Side-chain replacements in a minibinder against a peroxiredoxin

The target was a thioredoxin-dependent peroxiredoxin from Dikarya.

Target sequence: MEFQVGDCIPDLVLLNEDEQEVFLRKIIQDKGLIIFAYPKANTPGCTKQGCGFRDNYPKLMEANYEVLGVSYDSCRAQKNFKTKQNFPFHLLSDREGTLIQALGARKPDGKLFRSHWVFERGTGKCLKKCIGVKPLESVEDVISLVTK

Starting binder sequence: PAAAAHPPGSAAALAERRARLKRQAKRLKRFFYRRYKQLRRQLRRAERSGDGGSEEEVRQLRRKLRDQKRMRRRYFRRARRRLRRAERELRAHQ

The two are predicted to dock like this:
């Protein structure tokens, strides 16, 4: 079954850049959740997307949302990316693509589509799913939704 | 998991909202502190370069710092206002 708007966030645990376990459904208990996916850490497009979320992070916090980035990159690569760009949010290492595939962002060739999803606090239901987005359009779409 | 919400207006719901607003205020302080430090480091590097291109970069970074200070003041004011309201509501209920 393909992941759709209205579906609940997958009951998955992934490692962040500090090799700490992140329980996706635990976050939803307290905050809405924005997940954005990028093909490769430390590339221009991925940097534009991440920095856009960083620069708007006060607005997202005020709306009671958390942000997580995700890619196939290792925890170390994610740490380097987060440190270099001073991201205020965690980056998930999805080496095997379990979350990326569950959310419908895996391409037929195994790579991933730049994407984002927005999940409702409490229910964990997906409010928005955008696959194959441009970096700045991704940020604008999320901001528009969560500031309504 | 039990995302059980307390009844609106109950003491438990008010306490939970107050706690959430306190956590948000701490996150905002950390964000603006780290962002300020980052922009200051970038500005110092650009000033040390001294090249013509770095003059434009210096101007842009100084603008970003001014914008961040304005943004910080706005968000801190709103965060304080919300927290004070939540504290008054909880106190009145108890």
């Amino acid at each position: 079954m393909e992941f759709q708007v209205g579906d609940c966030i997958p009951d998955l645990v992934l490692l962040n850049e500090d090799e700490q376990e992140v329980f996706l459904r635990k976050i939803i208990q307290d905050k809405g959740l924005i997940i954005f996916a990028y093909p490769k850490a430390n590339t221009p497009g991925c940097t534009k997307q991440g920095c856009g979320f960083r620069d708007n992070y006060p607005k997202l916090m005020e709306a009671n949302y958390e942000v997580l980035g995700v890619s196939y990159d290792s925890c170390r690569a994610q740490k380097n990316f987060k440190t270099k760009q001073n991201f205020p949010f965690h980056l998930l290492s999805d080496r095997e693509g379990t979350l990326i595939q569950a959310l419908g962002a895996r391409k037929p060739d195994g790579k991933l589509f730049r994407s984002h999803w927005v999940f409702e606090r409490g229910t964990g239901k997906c409010l928005k799913k955008c696959i194959g987005v441009k970096p700045l359009e991704s940020v604008e779409d999320v901001i528009s939704l969560v500031t309504k | 998991p039990a995302a059980a919400a307390h009844p609106p207006g109950s003491a438990a719901a008010l306490a939970e909202r107050r706690a959430r607003l306190k956590r948000q205020a701490k996150r905002l302080k950390r964000f603006f502190y780290r962002r300020y430090k980052q922009l200051r480091r970038q500005l110092r590097r650009a000033e040390r370069s001294g090249d013509g291109g770095s003059e434009e970069e210096v101007r842009q970074l100084r603008r970003k710092l001014r914008d961040q200070k304005r943004m910080r003041r706005r968000y801190f004011r709103r965060a304080r206002r919300r927290l004070r309201r939540a504290e008054r509501e909880l106190r009145a209920h108890q």

Every structure and binding outcome here was computed, and none was measured.

The first step, R20W in the binder's first helix, left predicted binding unchanged. Arg20 had only grazed the target's Asp30 and Asn64, whereas tryptophan lay against Asn64 and hydrogen-bonded to it. Meanwhile, binder Arg23 lost its salt bridge to Asp30 and binder Gln24 its hydrogen bond to Asn64, so gains and losses may have cancelled. The starting design remained the parent, the best design so far and the basis for the next step.

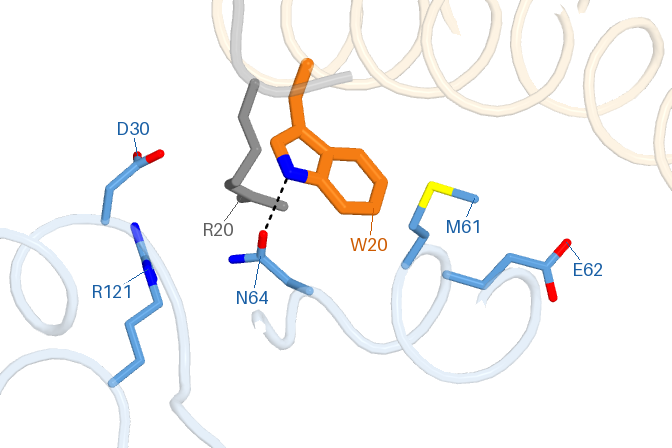
R20W, with the old side chain in gray, the new one in orange, and target residues including Asp30, Asn64 and Arg121 in blue. Throughout, dashed lines are the polar contacts of just the one model drawn; the text goes by what most predictions agree on, which may be fewer bonds.

P1S, in the loop at the binder's N-terminus, came out level with the parent in the prediction. Proline had brushed the target's Gln29, and serine found no lasting contact, so little seemed to be at stake. Pro1 stayed.

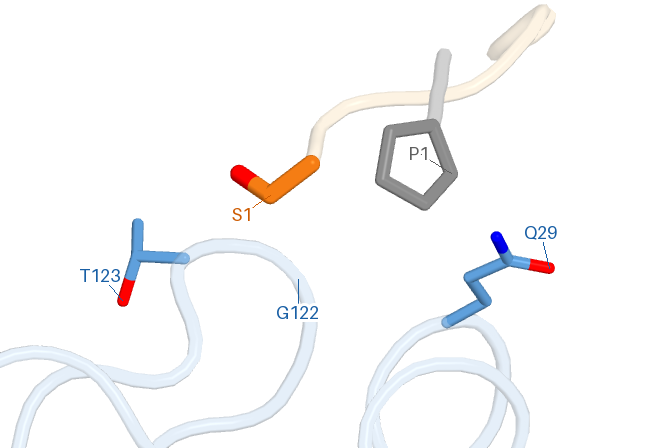
P1S beside target Gln29, Gly122 and Thr123.

With F31Y, in the first helix, predicted binding was improved. Phe31 had rested against the target's Arg54, Tyr57, Pro58, Met61 and Pro88. Tyrosine kept these contacts except for Met61 and added hydrogen bonds to the target backbone at Arg54 and Asp55, while binder Arg35 settled against Arg54. Tyrosine is phenylalanine with a hydroxyl, and it probably suited this site because the ring could still cover a largely nonpolar patch while the hydroxyl reached polar backbone at the edge. This design became the parent.

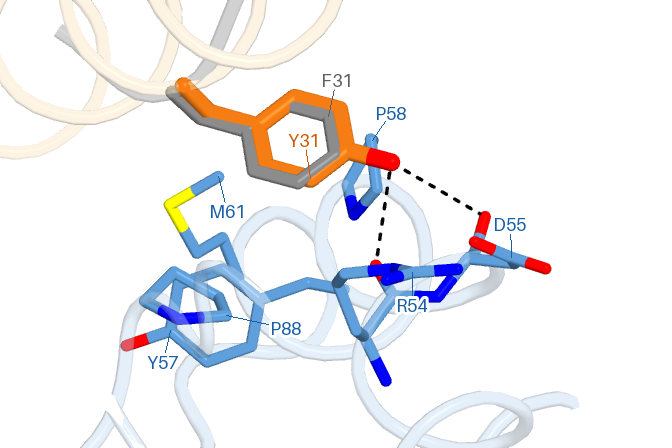
F31Y among target Arg54, Asp55, Tyr57, Pro58, Met61 and Pro88.

A2I, in the N-terminal loop, made no real difference to predicted affinity. Alanine had no stable partner, and the larger isoleucine only skimmed the target's Ile28 and Gln29. Binder Glu16 also came near the similarly charged target Asp30. The replacement was dropped.

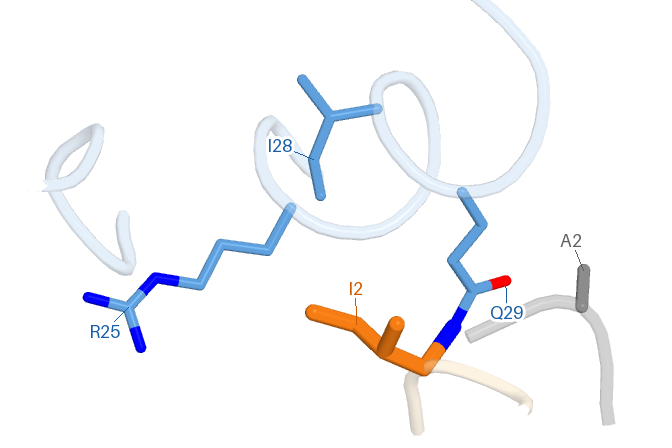
A2I near target Arg25, Ile28 and Gln29, with the old binder superimposed on the new pose.

The next step, Q24I in the first helix, came out ahead in the prediction. Gln24 had hydrogen-bonded to the target's Asn64 and to the backbone of its Met61. Isoleucine instead fitted against target Glu62 and Asn64. Binder Arg20 gained packing with target Asn64 and Arg121, and binder Arg27 with target Lys31.

There were costs too: binder Tyr31 lost its hydrogen bond and packing with target Arg54, and binder Arg34 its backbone hydrogen bond to target Asn86. Exposed hydrogen bonds compete with water, so a snug nonpolar fit may have been worth more than the bonds given up. Ile24 joined Tyr31 in the parent.

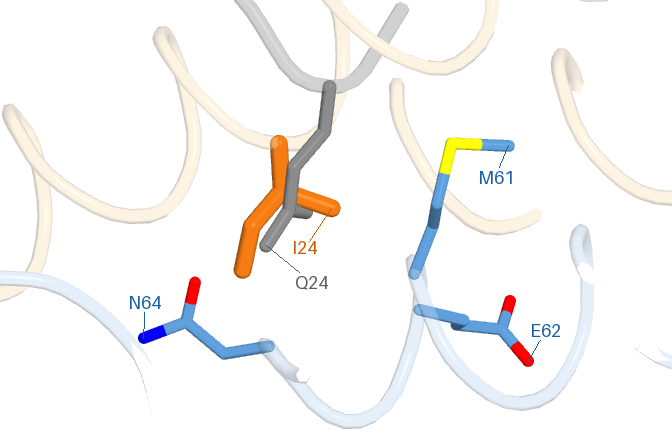
Q24I with target Met61, Glu62 and Asn64.

Predicted binding was unchanged by A86V, in the second helix. Neither alanine nor valine held any contact with the target. Binder Arg23 gained packing against target Asp30, to no evident benefit, and the parent kept Ala86.

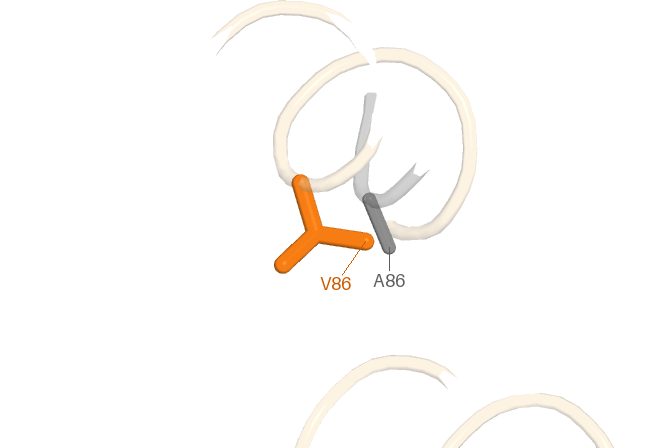
A86V, with no target residue close enough to be drawn.

L21E, in the first helix, gave about the same predicted affinity as the parent. Neither side chain engaged the target, which may be why a new charge was tolerated. Contacts shifted elsewhere, with binder Tyr31 regaining its bond to the backbone of target Arg54 and binder Ile24 losing its packing with target Glu62. Leu21 was retained.

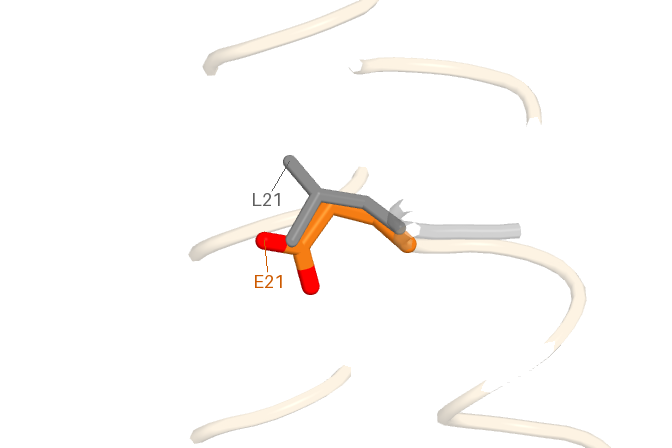
L21E, with no target residue near enough to show.

Q42Y, farther along the first helix, finished neither ahead nor behind in the prediction. Glutamine and tyrosine alike made only glancing contact with the target's Asn86, so the ring apparently found little surface to cover. It was not carried forward.

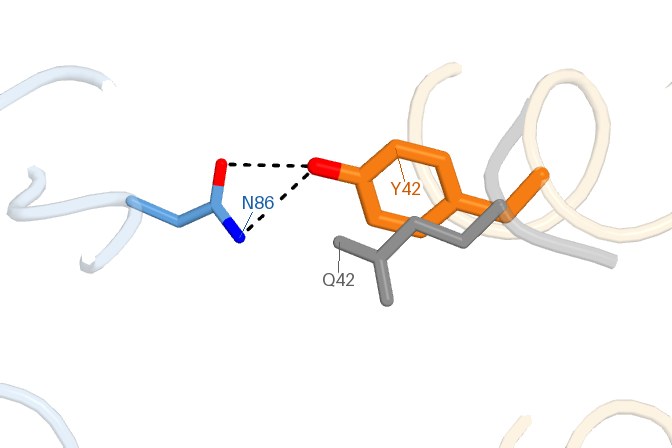
Q42Y next to target Asn86.

For Q38F, one turn earlier on that helix, predicted affinity was higher. Gln38 had leaned on the target's Asn86, and phenylalanine extended the contact to its Lys84. A broad ring can lie against both an amide and the hydrocarbon part of a lysine, which may explain the gain. Among other shifts, binder Tyr31 recovered its bond to the backbone of target Arg54 and binder Arg35 packed against that residue despite their shared charge, while binder Tyr75 lost a hydrogen bond to the backbone of target Lys59. The parent now carried Q24I/F31Y/Q38F.

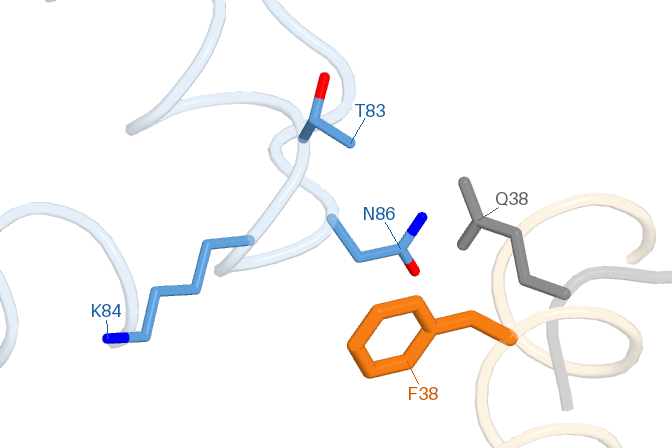
Q38F with target Thr83, Lys84 and Asn86.

R34D reversed a charge in the first helix, and predicted binding held steady. Arginine had been only marginally in touch with the target's Asn86, and the same was true of aspartate. Binder Arg82 lost a hydrogen bond to the backbone of target Glu62 without apparent cost. The parent stayed as it was.

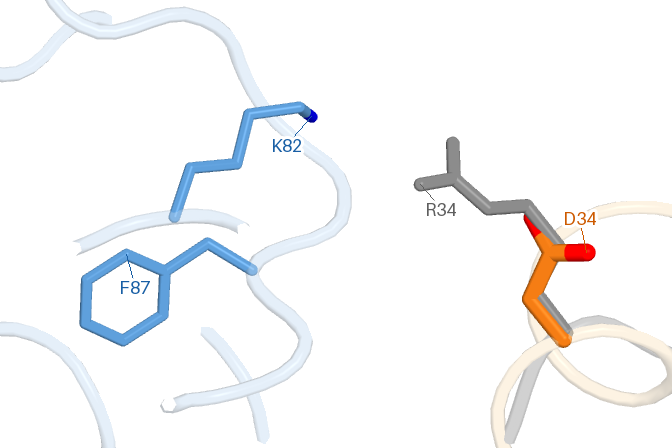
R34D with target Lys82 and Phe87.

R23M, also in the first helix, matched the parent in the prediction. Arg23 had formed a salt bridge with the target's Asp30, and methionine made no lasting contact in its place. That charge pair therefore seemed to contribute little, although the parent kept it.

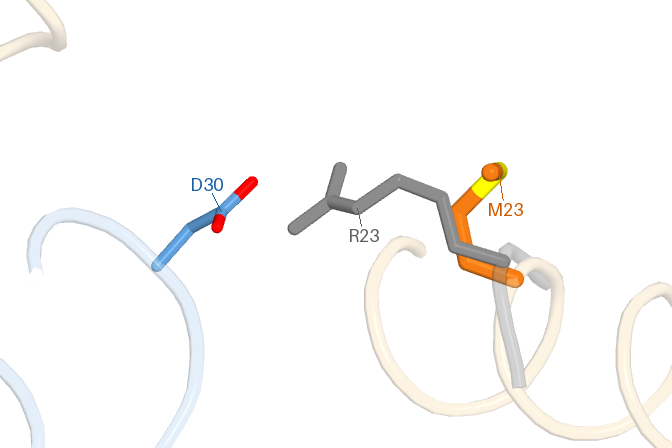
R23M beside target Asp30.

After L28K, in the first helix, predicted binding was greatly reduced. Leu28 had nestled against the target's Pro58 and Met61. The lysine variant could not be placed reliably on the target, so its contacts were unknown. A likely cause was the cost of pulling a charged amine out of water and onto a nonpolar patch. Leucine stayed.

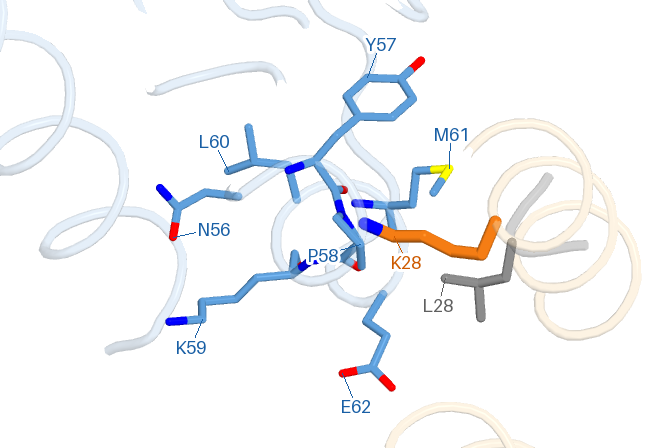
L28K, with the variant superimposed on the earlier design's pose, beside target residues Asn56 through Glu62.

A11L, early in the first helix, had no appreciable effect on predicted affinity. Neither residue was in steady contact with the target, so the extra hydrophobic bulk presumably had nothing to meet. The replacement was set aside.

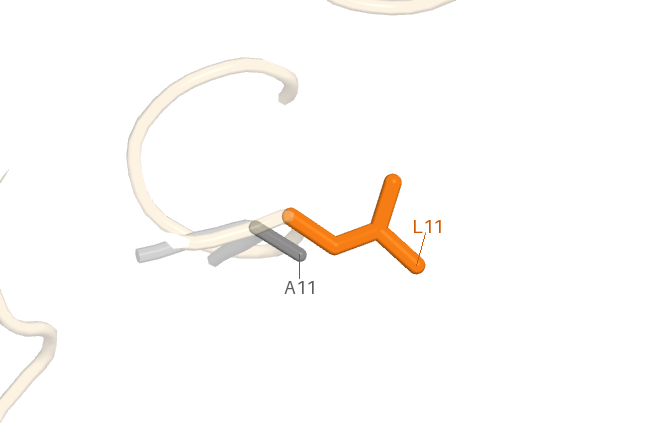
A11L, with no target residue within drawing range.

R34N returned to a first-helix position and left predicted binding where it was. Asparagine, like arginine and aspartate, merely brushed the target's Asn86. Positive, negative and neutral side chains had now fared alike here, suggesting that charge mattered little at this position. Arg34 remained.

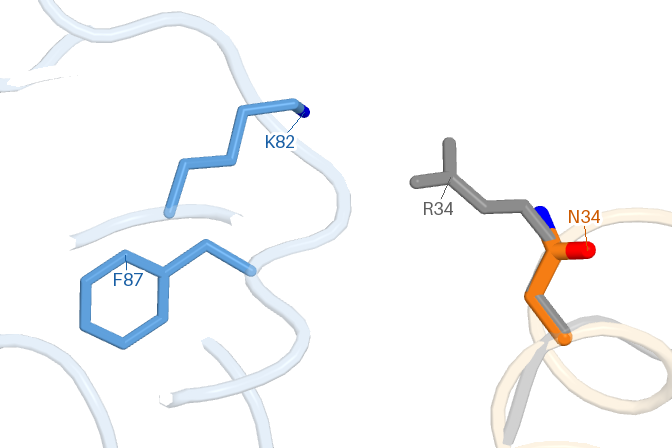
R34N with target Lys82 and Phe87.

Y75F, in the second helix, came out even with the parent in the prediction. Tyrosine had lain against the target's Pro58 and Glu62, and phenylalanine kept that packing while also reaching its Lys59. The hydroxyl made no hydrogen bond to the target in this parent, which may be why it was dispensable here although adding one had helped at binder position 31. The replacement was not kept.

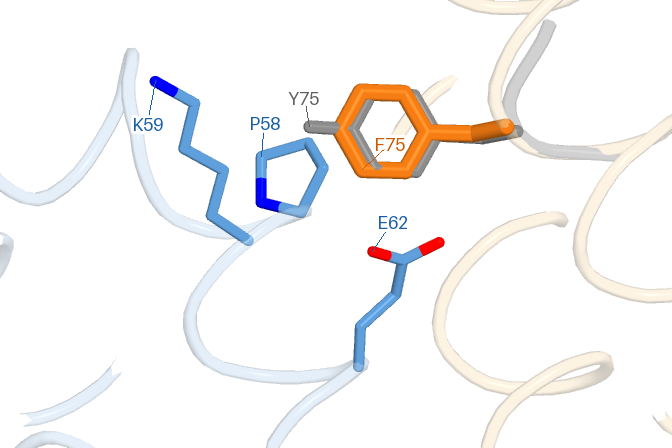
Y75F with target Pro58, Lys59 and Glu62.

The best design overall was Q24I/F31Y/Q38F. It came out far ahead of the start in the prediction, and its interface was modelled with confidence.

Final binder sequence: PAAAAHPPGSAAALAERRARLKRIAKRLKRYFYRRYKFLRRQLRRAERSGDGGSEEEVRQLRRKLRDQKRMRRRYFRRARRRLRRAERELRAHQ

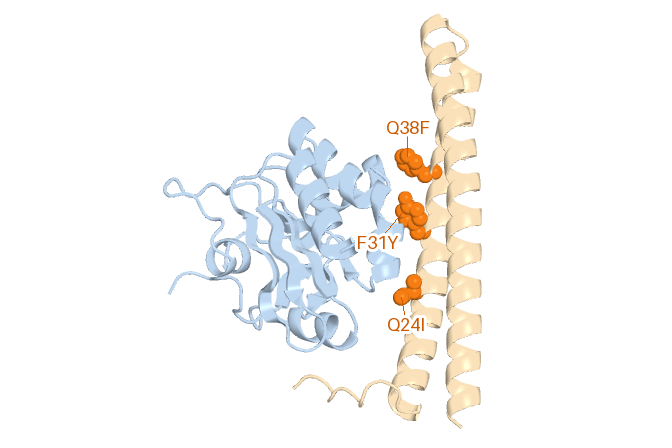
The whole final complex, with the target in pale blue, the binder in pale orange and the side chains that differ from the start as orange spheres.

Against this target, the predictions favored a binder whose first helix covered the patch around target Tyr57, Pro58 and Met61. That meant a nonpolar leucine at binder position 28 and, at 31, a tyrosine able both to pack and to hydrogen-bond to the target backbone. On either side, they preferred hydrophobic residues to glutamine: isoleucine at 24 against target Glu62 and Asn64, and phenylalanine at 38 against target Lys84 and Asn86. Either aromatic ring tried at binder position 75 served. Binder Phe32 also touched target Pro58, and binder Arg27 and Arg78 formed salt bridges with target Glu66 and Glu62 respectively, but no step tested their importance.

The main thing to avoid, judging from the lysine replacement, was a charge at binder position 28. Replacements at positions that missed the target or only skimmed it brought no predicted gain, even when they added large hydrophobic side chains.